Biochemist: Two chains to start from. The target, a cysteine protease from Coemansia (possibly one domain of it): MFSRFKLKIGLDCPFTVASIAREGAGMRLRELHGQWTPNTDCAGGPVDQCYSRNPRFLVRTDQETTVFARLQTPHTDNLPLINVSVFAFDDAVLGEMCASSGSYTNSPQGVATRSTAIGKSGPAEYLVVASTWDHDVDASFVLYFYSEHSVDITPLF
The binder, a nanobody, as it stands at the outset: QVQLVESGGGLVQAGGSLRLSCAASGFTISRYNSHWYRQAPGKEREWVAAIIYFTNSTHYADSVKGRFTISRDNAKNTVYLQMNSLKPEDTAVYYCNVSRITRSRDDENYWGQGTQVTVSS

Structure prediction before any mutation:
């Protein structure tokens, strides 16, 4: 019994995928891929002048929805210090921070925001910023974006 | 025309104080992160302080913590650096920088031309 169940789950489904399936159960999931590259992304935290060059994803809502985001670097031996943050994107500029994973950390499971509601005032735009603390990071990342309701997501990089 | 203009530099005795101003024109500074950098002769430019508009937090280099204070007056469209307990090693040209994230992939990033601070021993 368990070998059939295990064969359907374990053989074609890595541990990372199984972990993500339990996280945010009952929510919609978008898996988005990106990279920090040396010399072009100039990665850095918010106090760095280059914070504005980190990869970002435009999220559009048409109704209020609870969301959260997890950022991971699954193909990196030397895990970078990372953060994921969600901002209101007000009048085509970065507005108020809606959620953040907080301190930059290099956890094997990555970092995640708390659940937060967005889209409370009707259709709106938000920016999800995937950032590193250090400059010149060369790493691929995966953004797992969870939402109760459908959202449109467009990479801006 | 977009412009940042620093002022308030000058010659001061060690232990003294100066207040630098960075006045913005042609845009509204309230939606930008603001920074102060400095460059001493023969040295690389170094970061000094930042005020982050989306968290309203202030941050400082270790060499200036407790002595320098960054602030912003949105009504005057100006960023300030209050420098107290000045040391000869604070002698440098001080530069204002502002930046923000927009929809375009080109970030908005502006620099002033700098103001000289000289601290005599």
């Amino acid at each position: 019994m368990f070998s059939r169940f295990k064969l359907k789950i374990g053989l074609d489904c890595p541990f990372t995928v199984a972990s993500i399936a339990r996280e945010g159960a009952g929510m919609r999931l978008r898996e988005l891929h990106g990279q920090w590259t040396p010399n072009t992304d100039c990665a850095g935290g918010p106090v760095d002048q280059c914070y504005s060059r980190n990869p970002r994803f435009l999220v559009r809502t048409d109704q209020e929805t609870t969301v959260f985001a997890r950022l991971q670097t699954p193909h990196t031996d030397n895990l970078p210090l990372i953060n994921v943050s969600v901002f209101a994107f007000d009048d085509a500029v970065l507005g108020e921070m809606c959620a953040s994973s907080g301190s930059y950390t290099n956890s094997p499971q990555g970092v995640a925001t708390r659940s937060t509601a967005i889209g409370k005032s009707g259709p709106a735009e938000y920016l999800v910023v995937a950032s590193t603390w250090d400059h010149d990071v060369d790493a691929s990342f995966v953004l797992y974006f969870y939402s109760e309701h459908s959202v449109d997501i467009t990479p801006l990089f | 025309q977009v412009q940042l203009v620093e002022s308030g530099g000058g010659l001061v005795q060690a232990g003294g104080s100066l207040r630098l101003s960075c006045a913005a024109s042609g845009f509204t500074i309230s939606r930008y992160n603001s920074h102060w950098y400095r460059q001493a002769p023969g040295k690389e430019r170094e970061w000094v302080a930042a005020i982050i508009y989306f968290t309203n937090s202030t941050h400082y280099a270790d060499s200036v913590k407790g002595r320098f204070t960054i602030s912003r007056d949105n009504a005057k469209n100006t960023v300030y650096l209050q420098m107290n307990s000045l040391k000869p090693e604070d002698t440098a040209v001080y530069y204002c920088n502002v930046s923000r994230i927009t929809r375009s992939r080109d970030d908005e990033n502006y620099w002033g031309q700098g103001t000289q601070v000289t601290v005599s021993s």
Numbering runs sequentially along each chain, not by an antibody scheme. What does the site look like?

Structural biologist: On the target, strands and loops form a greasy patch around Pro46, Val47, Tyr51, Phe87, Leu94 and Met97, with charges nearby, including Asp90, Arg60 and Glu125. The nanobody covers it with all three CDR loops. In the starting model, its Arg31 pairs with target Asp90 and its Arg103 with target Glu125. Structures and binding effects alike are computed, not measured; they are plausible, but remain predictions.

Biochemist: Take Ile52Val/Arg105Gly first, one replacement in CDR2 and one in CDR3. How does that design do?

Structural biologist: It is predicted to bind more weakly than the start. Ile52 had packed against target Val47, and Arg105 against target Phe157. Neither new side chain is placed reliably in the model. Both replacements remove bulk, which may cost packing, but the pair can't be separated.

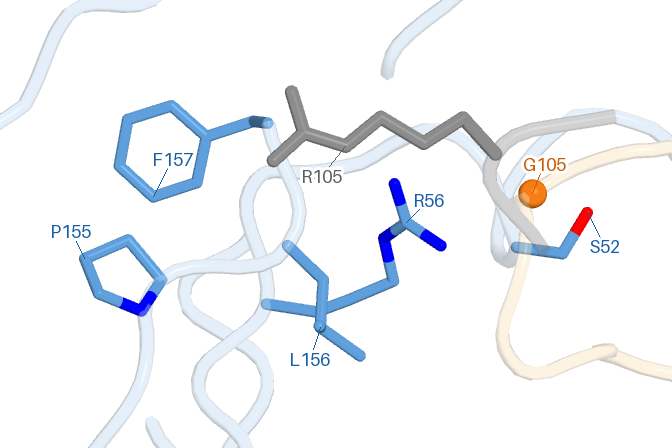
Close-up of Arg105Gly, with the old side chain in gray, the new one in orange and target residues Ser52, Arg56, Pro155, Leu156 and Phe157 in blue. Each close-up shows one of several predicted models, with close polar atoms joined by dashes; the discussion ignores those that don't recur across predictions.

Biochemist: So the start remains the reference. What about Tyr53Ile/Arg105Lys, again in CDR2 and CDR3?

Structural biologist: Predicted affinity falls. The Tyr53 side chain had hydrogen-bonded to the backbone of target Leu94 and packed on that residue, while Arg105 lay against Phe157. The model is unsure where either new side chain goes. Isoleucine cannot make tyrosine's hydrogen bond, a likely part of the loss, though Arg105Lys could contribute too.

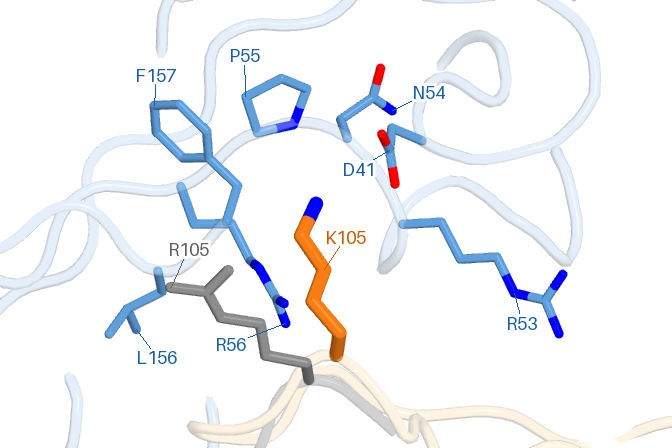
Close-up of Arg105Lys, with target residues Asp41, Arg53, Asn54, Pro55, Arg56, Leu156 and Phe157.

Biochemist: And Tyr53Asn/Arg105Val, at the same two positions?

Structural biologist: This pair is predicted to be deleterious as well, so the start still stands. The same contacts with Leu94 and Phe157 are at stake, and again neither replacement has a dependable position. Asparagine is polar but lacks an aromatic ring to cover Leu94, which may matter; the share due to Arg105Val is unknown.

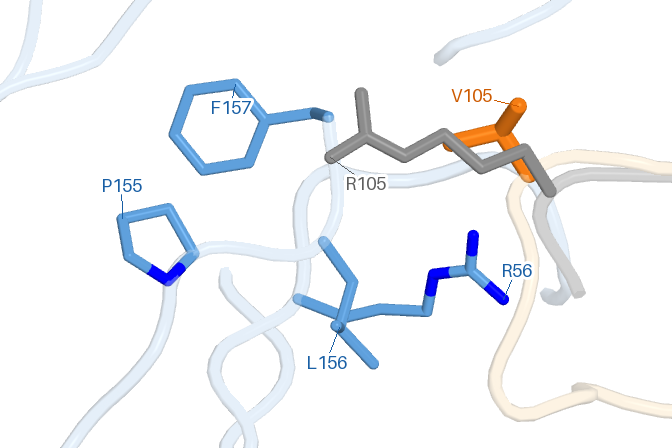
Close-up of Arg105Val, with target residues Arg56, Pro155, Leu156 and Phe157.

Biochemist: Next is a single replacement in CDR1, Asn33Leu.

Structural biologist: Predicted binding is far stronger, and Leu33 is carried forward. Asn33 made only slight contact with target Pro46; Leu33 packs against both Pro46 and Tyr51. A greasy side chain probably suits this greasy spot better than a polar one. Nearby, the His35 side chain gains a hydrogen bond to the backbone of Pro46, and Tyr37 gains one to the backbone of Gln49. Tyr53 and Phe54 lose some packing on Leu94.

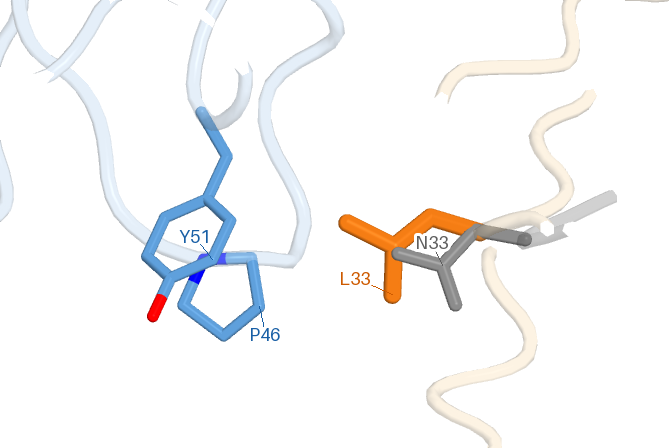
Close-up of Asn33Leu, with target residues Pro46 and Tyr51.

Biochemist: With Leu33 in place, what does Tyr53Phe do in CDR2?

Structural biologist: On its own, it is predicted to bind much worse than the best design so far. Phe53 packs on Leu94 but has no hydroxyl, so the hydrogen bond to that residue's backbone disappears. That is a likely reason, though Tyr37 also loses its hydrogen bond to Gln49 and Trp47 its packing on Val47.

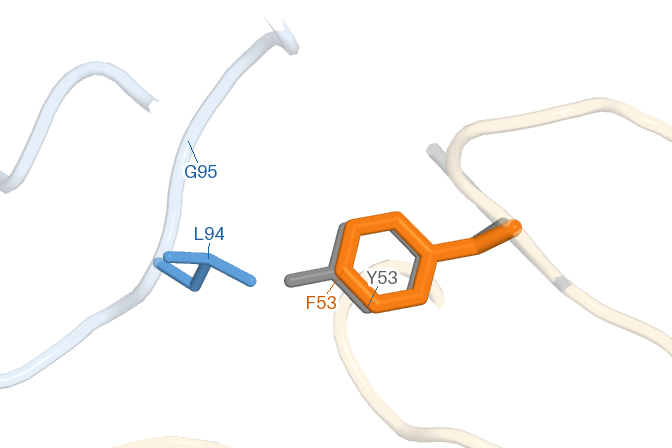
Close-up of Tyr53Phe, with target residues Leu94 and Gly95.

Biochemist: Suppose the same replacement comes with its neighbor, as Tyr53Phe/Phe54Trp?

Structural biologist: Together they are predicted to be beneficial, and both join Leu33 in the best design so far. Phe53 again gives up tyrosine's hydrogen bond, but packs on Leu94 and Gly95. Trp54 keeps Phe54's contacts with Pro46, Tyr51, Phe87 and Met97 and adds Leu94. Since Tyr53Phe alone did badly, the larger aromatic at 54 seems to make the difference in this pairing.

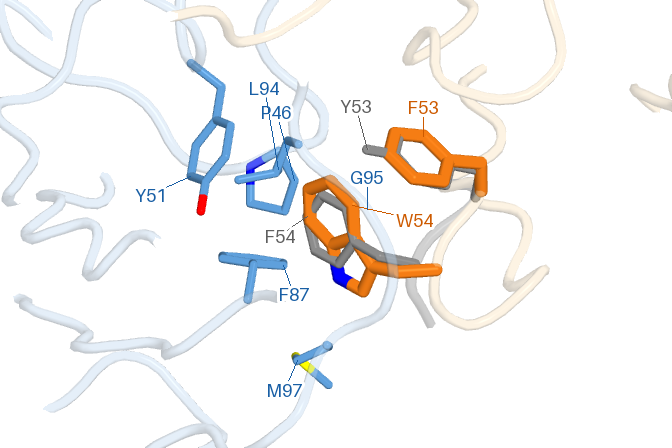
Close-up of Tyr53Phe/Phe54Trp, with target residues Pro46, Tyr51, Phe87, Leu94, Gly95 and Met97.

Biochemist: Back to CDR1, with a CDR3 partner: Leu33Met/Ser99Thr?

Structural biologist: Predicted binding is weaker, so Leu33 and Ser99 stay. Met33 keeps its packing on Tyr51 but loses Pro46, while Thr99 gains packing on Gln49. Two hydrogen bonds also vanish, from His35 to the backbone of Pro46 and from Asn109 to the backbone of Gln49. Those losses may outweigh the gain, but this design can't say which replacement causes them.

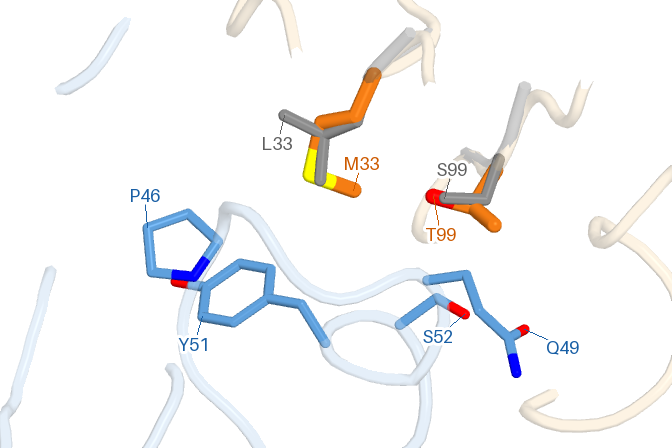
Close-up of Leu33Met/Ser99Thr, with target residues Pro46, Gln49, Tyr51 and Ser52.

Biochemist: Now two in CDR3, Ile101Ser/Ser104Ile. How do they fare?

Structural biologist: Predicted affinity drops sharply, and neither is kept. Ile101 packs on Tyr51, Ser52 and Leu94 and shares a backbone-to-backbone hydrogen bond with Leu94; Ser104 only grazes Arg56. The model settles on no clear position for either new side chain. Serine is small and polar, so lost greasy packing at 101 is a plausible cause, with Ser104Ile an untested share.

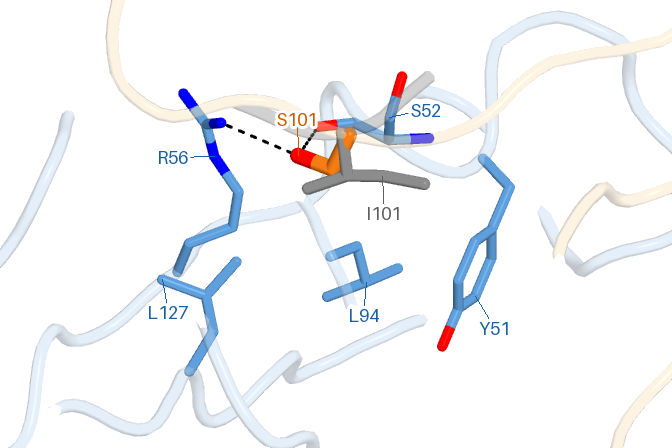
Close-up of Ile101Ser, with target residues Tyr51, Ser52, Arg56, Leu94 and Leu127.

Biochemist: What if position 33 returns to its original residue, as Leu33Asn/Ser99Thr?

Structural biologist: The pair is predicted to be neutral, and the best design so far is unchanged. Asn33 loses the packing on Pro46 and Tyr51, and hydrogen bonds from Arg31 and His35 go too. In exchange, Tyr37 and Asn97 hydrogen-bond to Gln49, and Ile52 packs on Val47. Gains and losses may roughly cancel. Leucine's large advantage in the earlier background therefore isn't seen here.

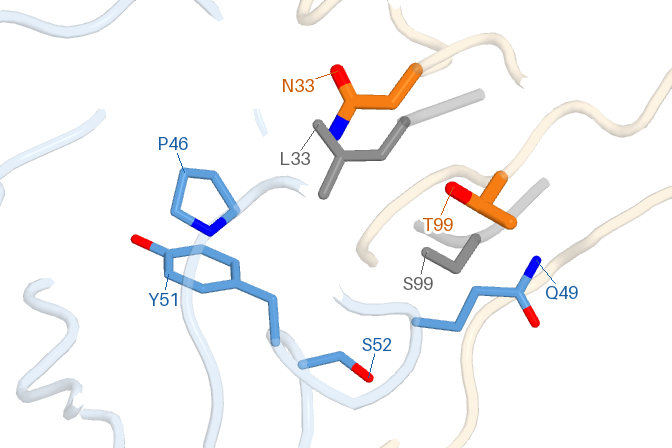
Close-up of Leu33Asn/Ser99Thr, with target residues Pro46, Gln49, Tyr51 and Ser52.

Biochemist: Phe53Ala would strip the CDR2 side chain back. What is the prediction?

Structural biologist: Much weaker binding, so Phe53 remains. It packs on Leu94 and Gly95, whereas Ala53 has no reliably modelled position. Alanine is probably too small to cover that surface.

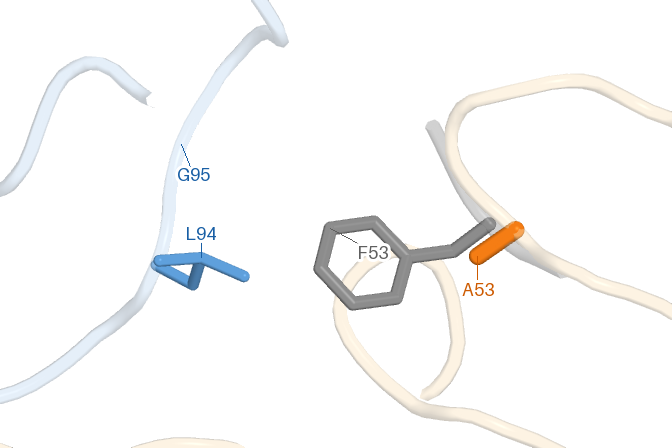
Close-up of Phe53Ala, with target residues Leu94 and Gly95.

Biochemist: Then Arg31Asn/Asn97Asp, which changes charge in CDR1 and CDR3?

Structural biologist: It is predicted to bind far worse, and both original residues stay. Arg31 forms a salt bridge with Asp90, hydrogen-bonds to its backbone, and packs on Val93 and Gly95. Asn97 merely brushes Gln49. Neither new side chain is confidently placed. Neutral asparagine cannot replace the salt bridge, which probably hurts, but the added negative charge at 97 is not ruled out.

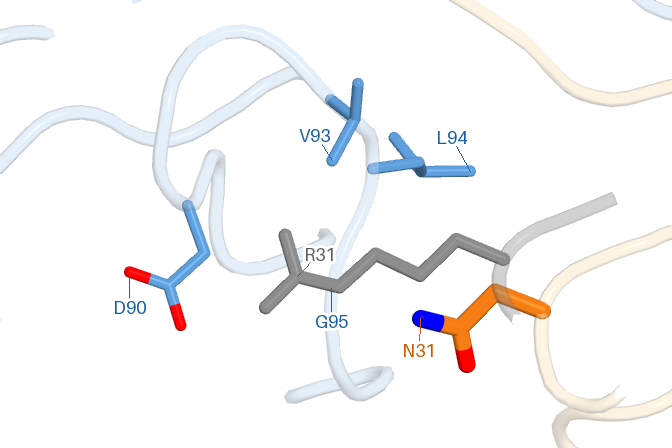
Close-up of Arg31Asn, with target residues Asp90, Val93, Leu94 and Gly95.

Biochemist: Phe53Leu keeps the side chain greasy but removes the ring. Does that serve?

Structural biologist: No, predicted affinity falls steeply, and Phe53 holds its place. The packing on Leu94 and Gly95 is not replaced by any confidently modelled contact. Since leucine is also greasy, the flat aromatic ring itself seems to matter here.

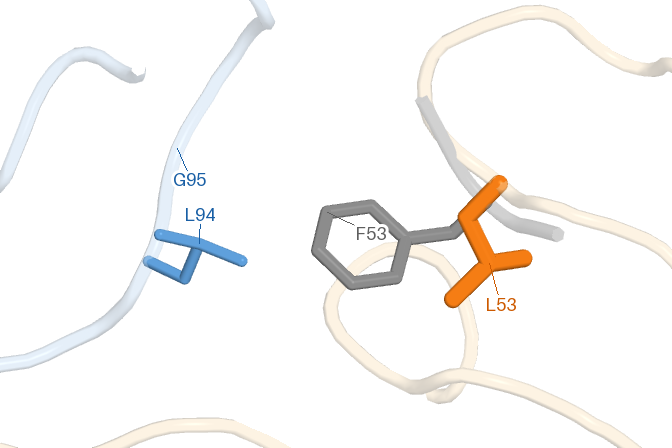
Close-up of Phe53Leu, with target residues Leu94 and Gly95.

Biochemist: Ser30Asp/Thr55Asp puts an acid in CDR1 and another in CDR2. And here?

Structural biologist: This design is predicted to bind more tightly, and both aspartates are carried forward with Leu33, Phe53 and Trp54. The contacts don't explain why: residue 30 has no steady contact before or after, and Thr55 gives up only a slight touch on Met97. Nor can the two be told apart.

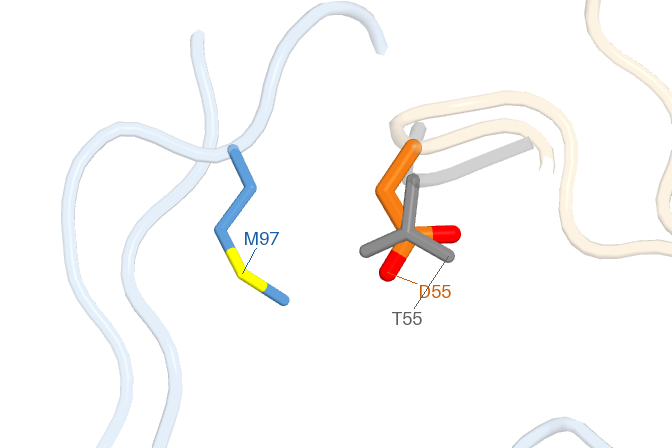
Close-up of Thr55Asp, with target residue Met97.

Biochemist: In that background, what does Trp54Phe do?

Structural biologist: It is predicted to be deleterious, so Trp54 stays. Phe54 still reaches Pro46, Tyr51, Phe87, Leu94 and Met97, the same residues as tryptophan. Its smaller ring system probably covers them less fully.

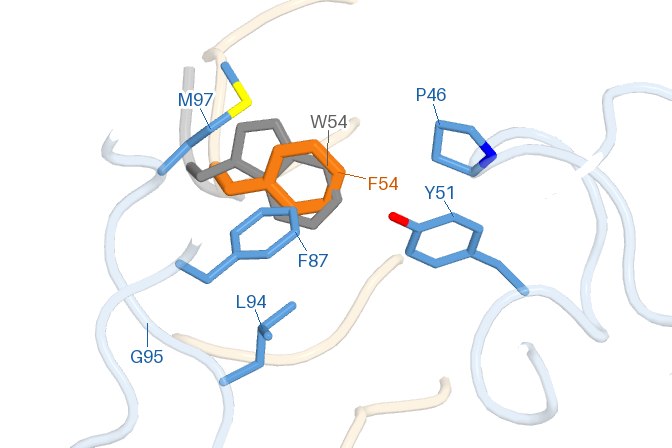
Close-up of Trp54Phe, with target residues Pro46, Tyr51, Phe87, Leu94, Gly95 and Met97.

Biochemist: And Ser99Thr by itself, in CDR3?

Structural biologist: Predicted binding is essentially unchanged, so Ser99 is retained. Either side chain touches Gln49 and Ser52 only lightly, which fits a small effect. Arg105 loses its packing on Pro55 but also moves out of close range of the like-charged Arg56.

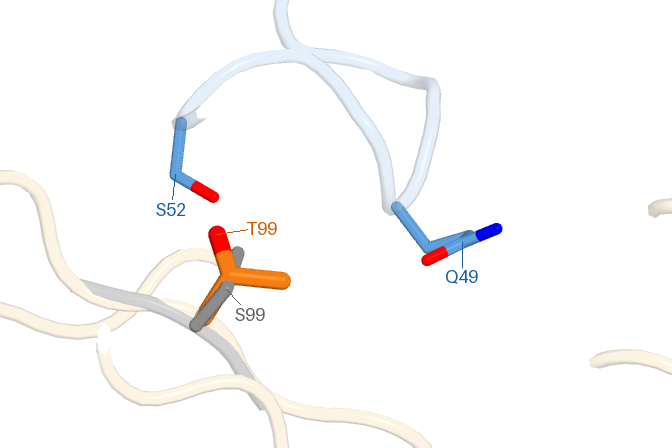
Close-up of Ser99Thr, with target residues Gln49 and Ser52.

Biochemist: Which design ends up best overall?

Structural biologist: The one with Ser30Asp, Asn33Leu, Tyr53Phe, Phe54Trp and Thr55Asp, predicted to bind far more strongly than the start. Its sequence: QVQLVESGGGLVQAGGSLRLSCAASGFTIDRYLSHWYRQAPGKEREWVAAIIFWDNSTHYADSVKGRFTISRDNAKNTVYLQMNSLKPEDTAVYYCNVSRITRSRDDENYWGQGTQVTVSS

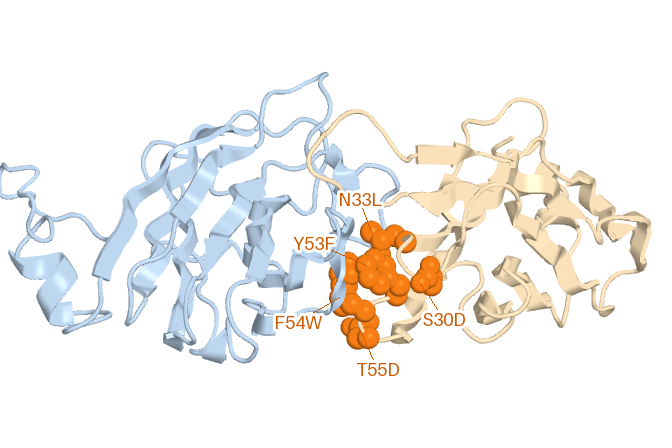
The whole final complex, with the target in pale blue, the binder in pale orange and the side chains that differ from the start as orange spheres.

Biochemist: What, then, does this target want from a binder?

Structural biologist: The predictions favor aromatic cover from CDR2. At 53, keep a ring over Leu94 and Gly95: phenylalanine works beside Trp54, but not beside Phe54, where tyrosine does better. Avoid alanine and leucine; isoleucine and asparagine also look poor, though each was tested with a change at 105. At 54, tryptophan suits the greasy patch better than phenylalanine when Phe53 is its neighbor.

In CDR1, a positive charge at 31 facing Asp90 looks valuable, with the caveat that Asn97Asp accompanied its loss. Leucine at 33 helps greatly in the early background, yet asparagine is tolerated later alongside Ser99Thr; methionine looks less suitable.

In CDR3, a greasy residue at 101 appears important, though its only test included Ser104Ile. Keeping Arg105 is the cautious choice, since glycine, lysine and valine were never tried there alone. Position 99 accepts serine or threonine. Aspartates at 30 and 55 are favored as a pair, for reasons the contacts don't show.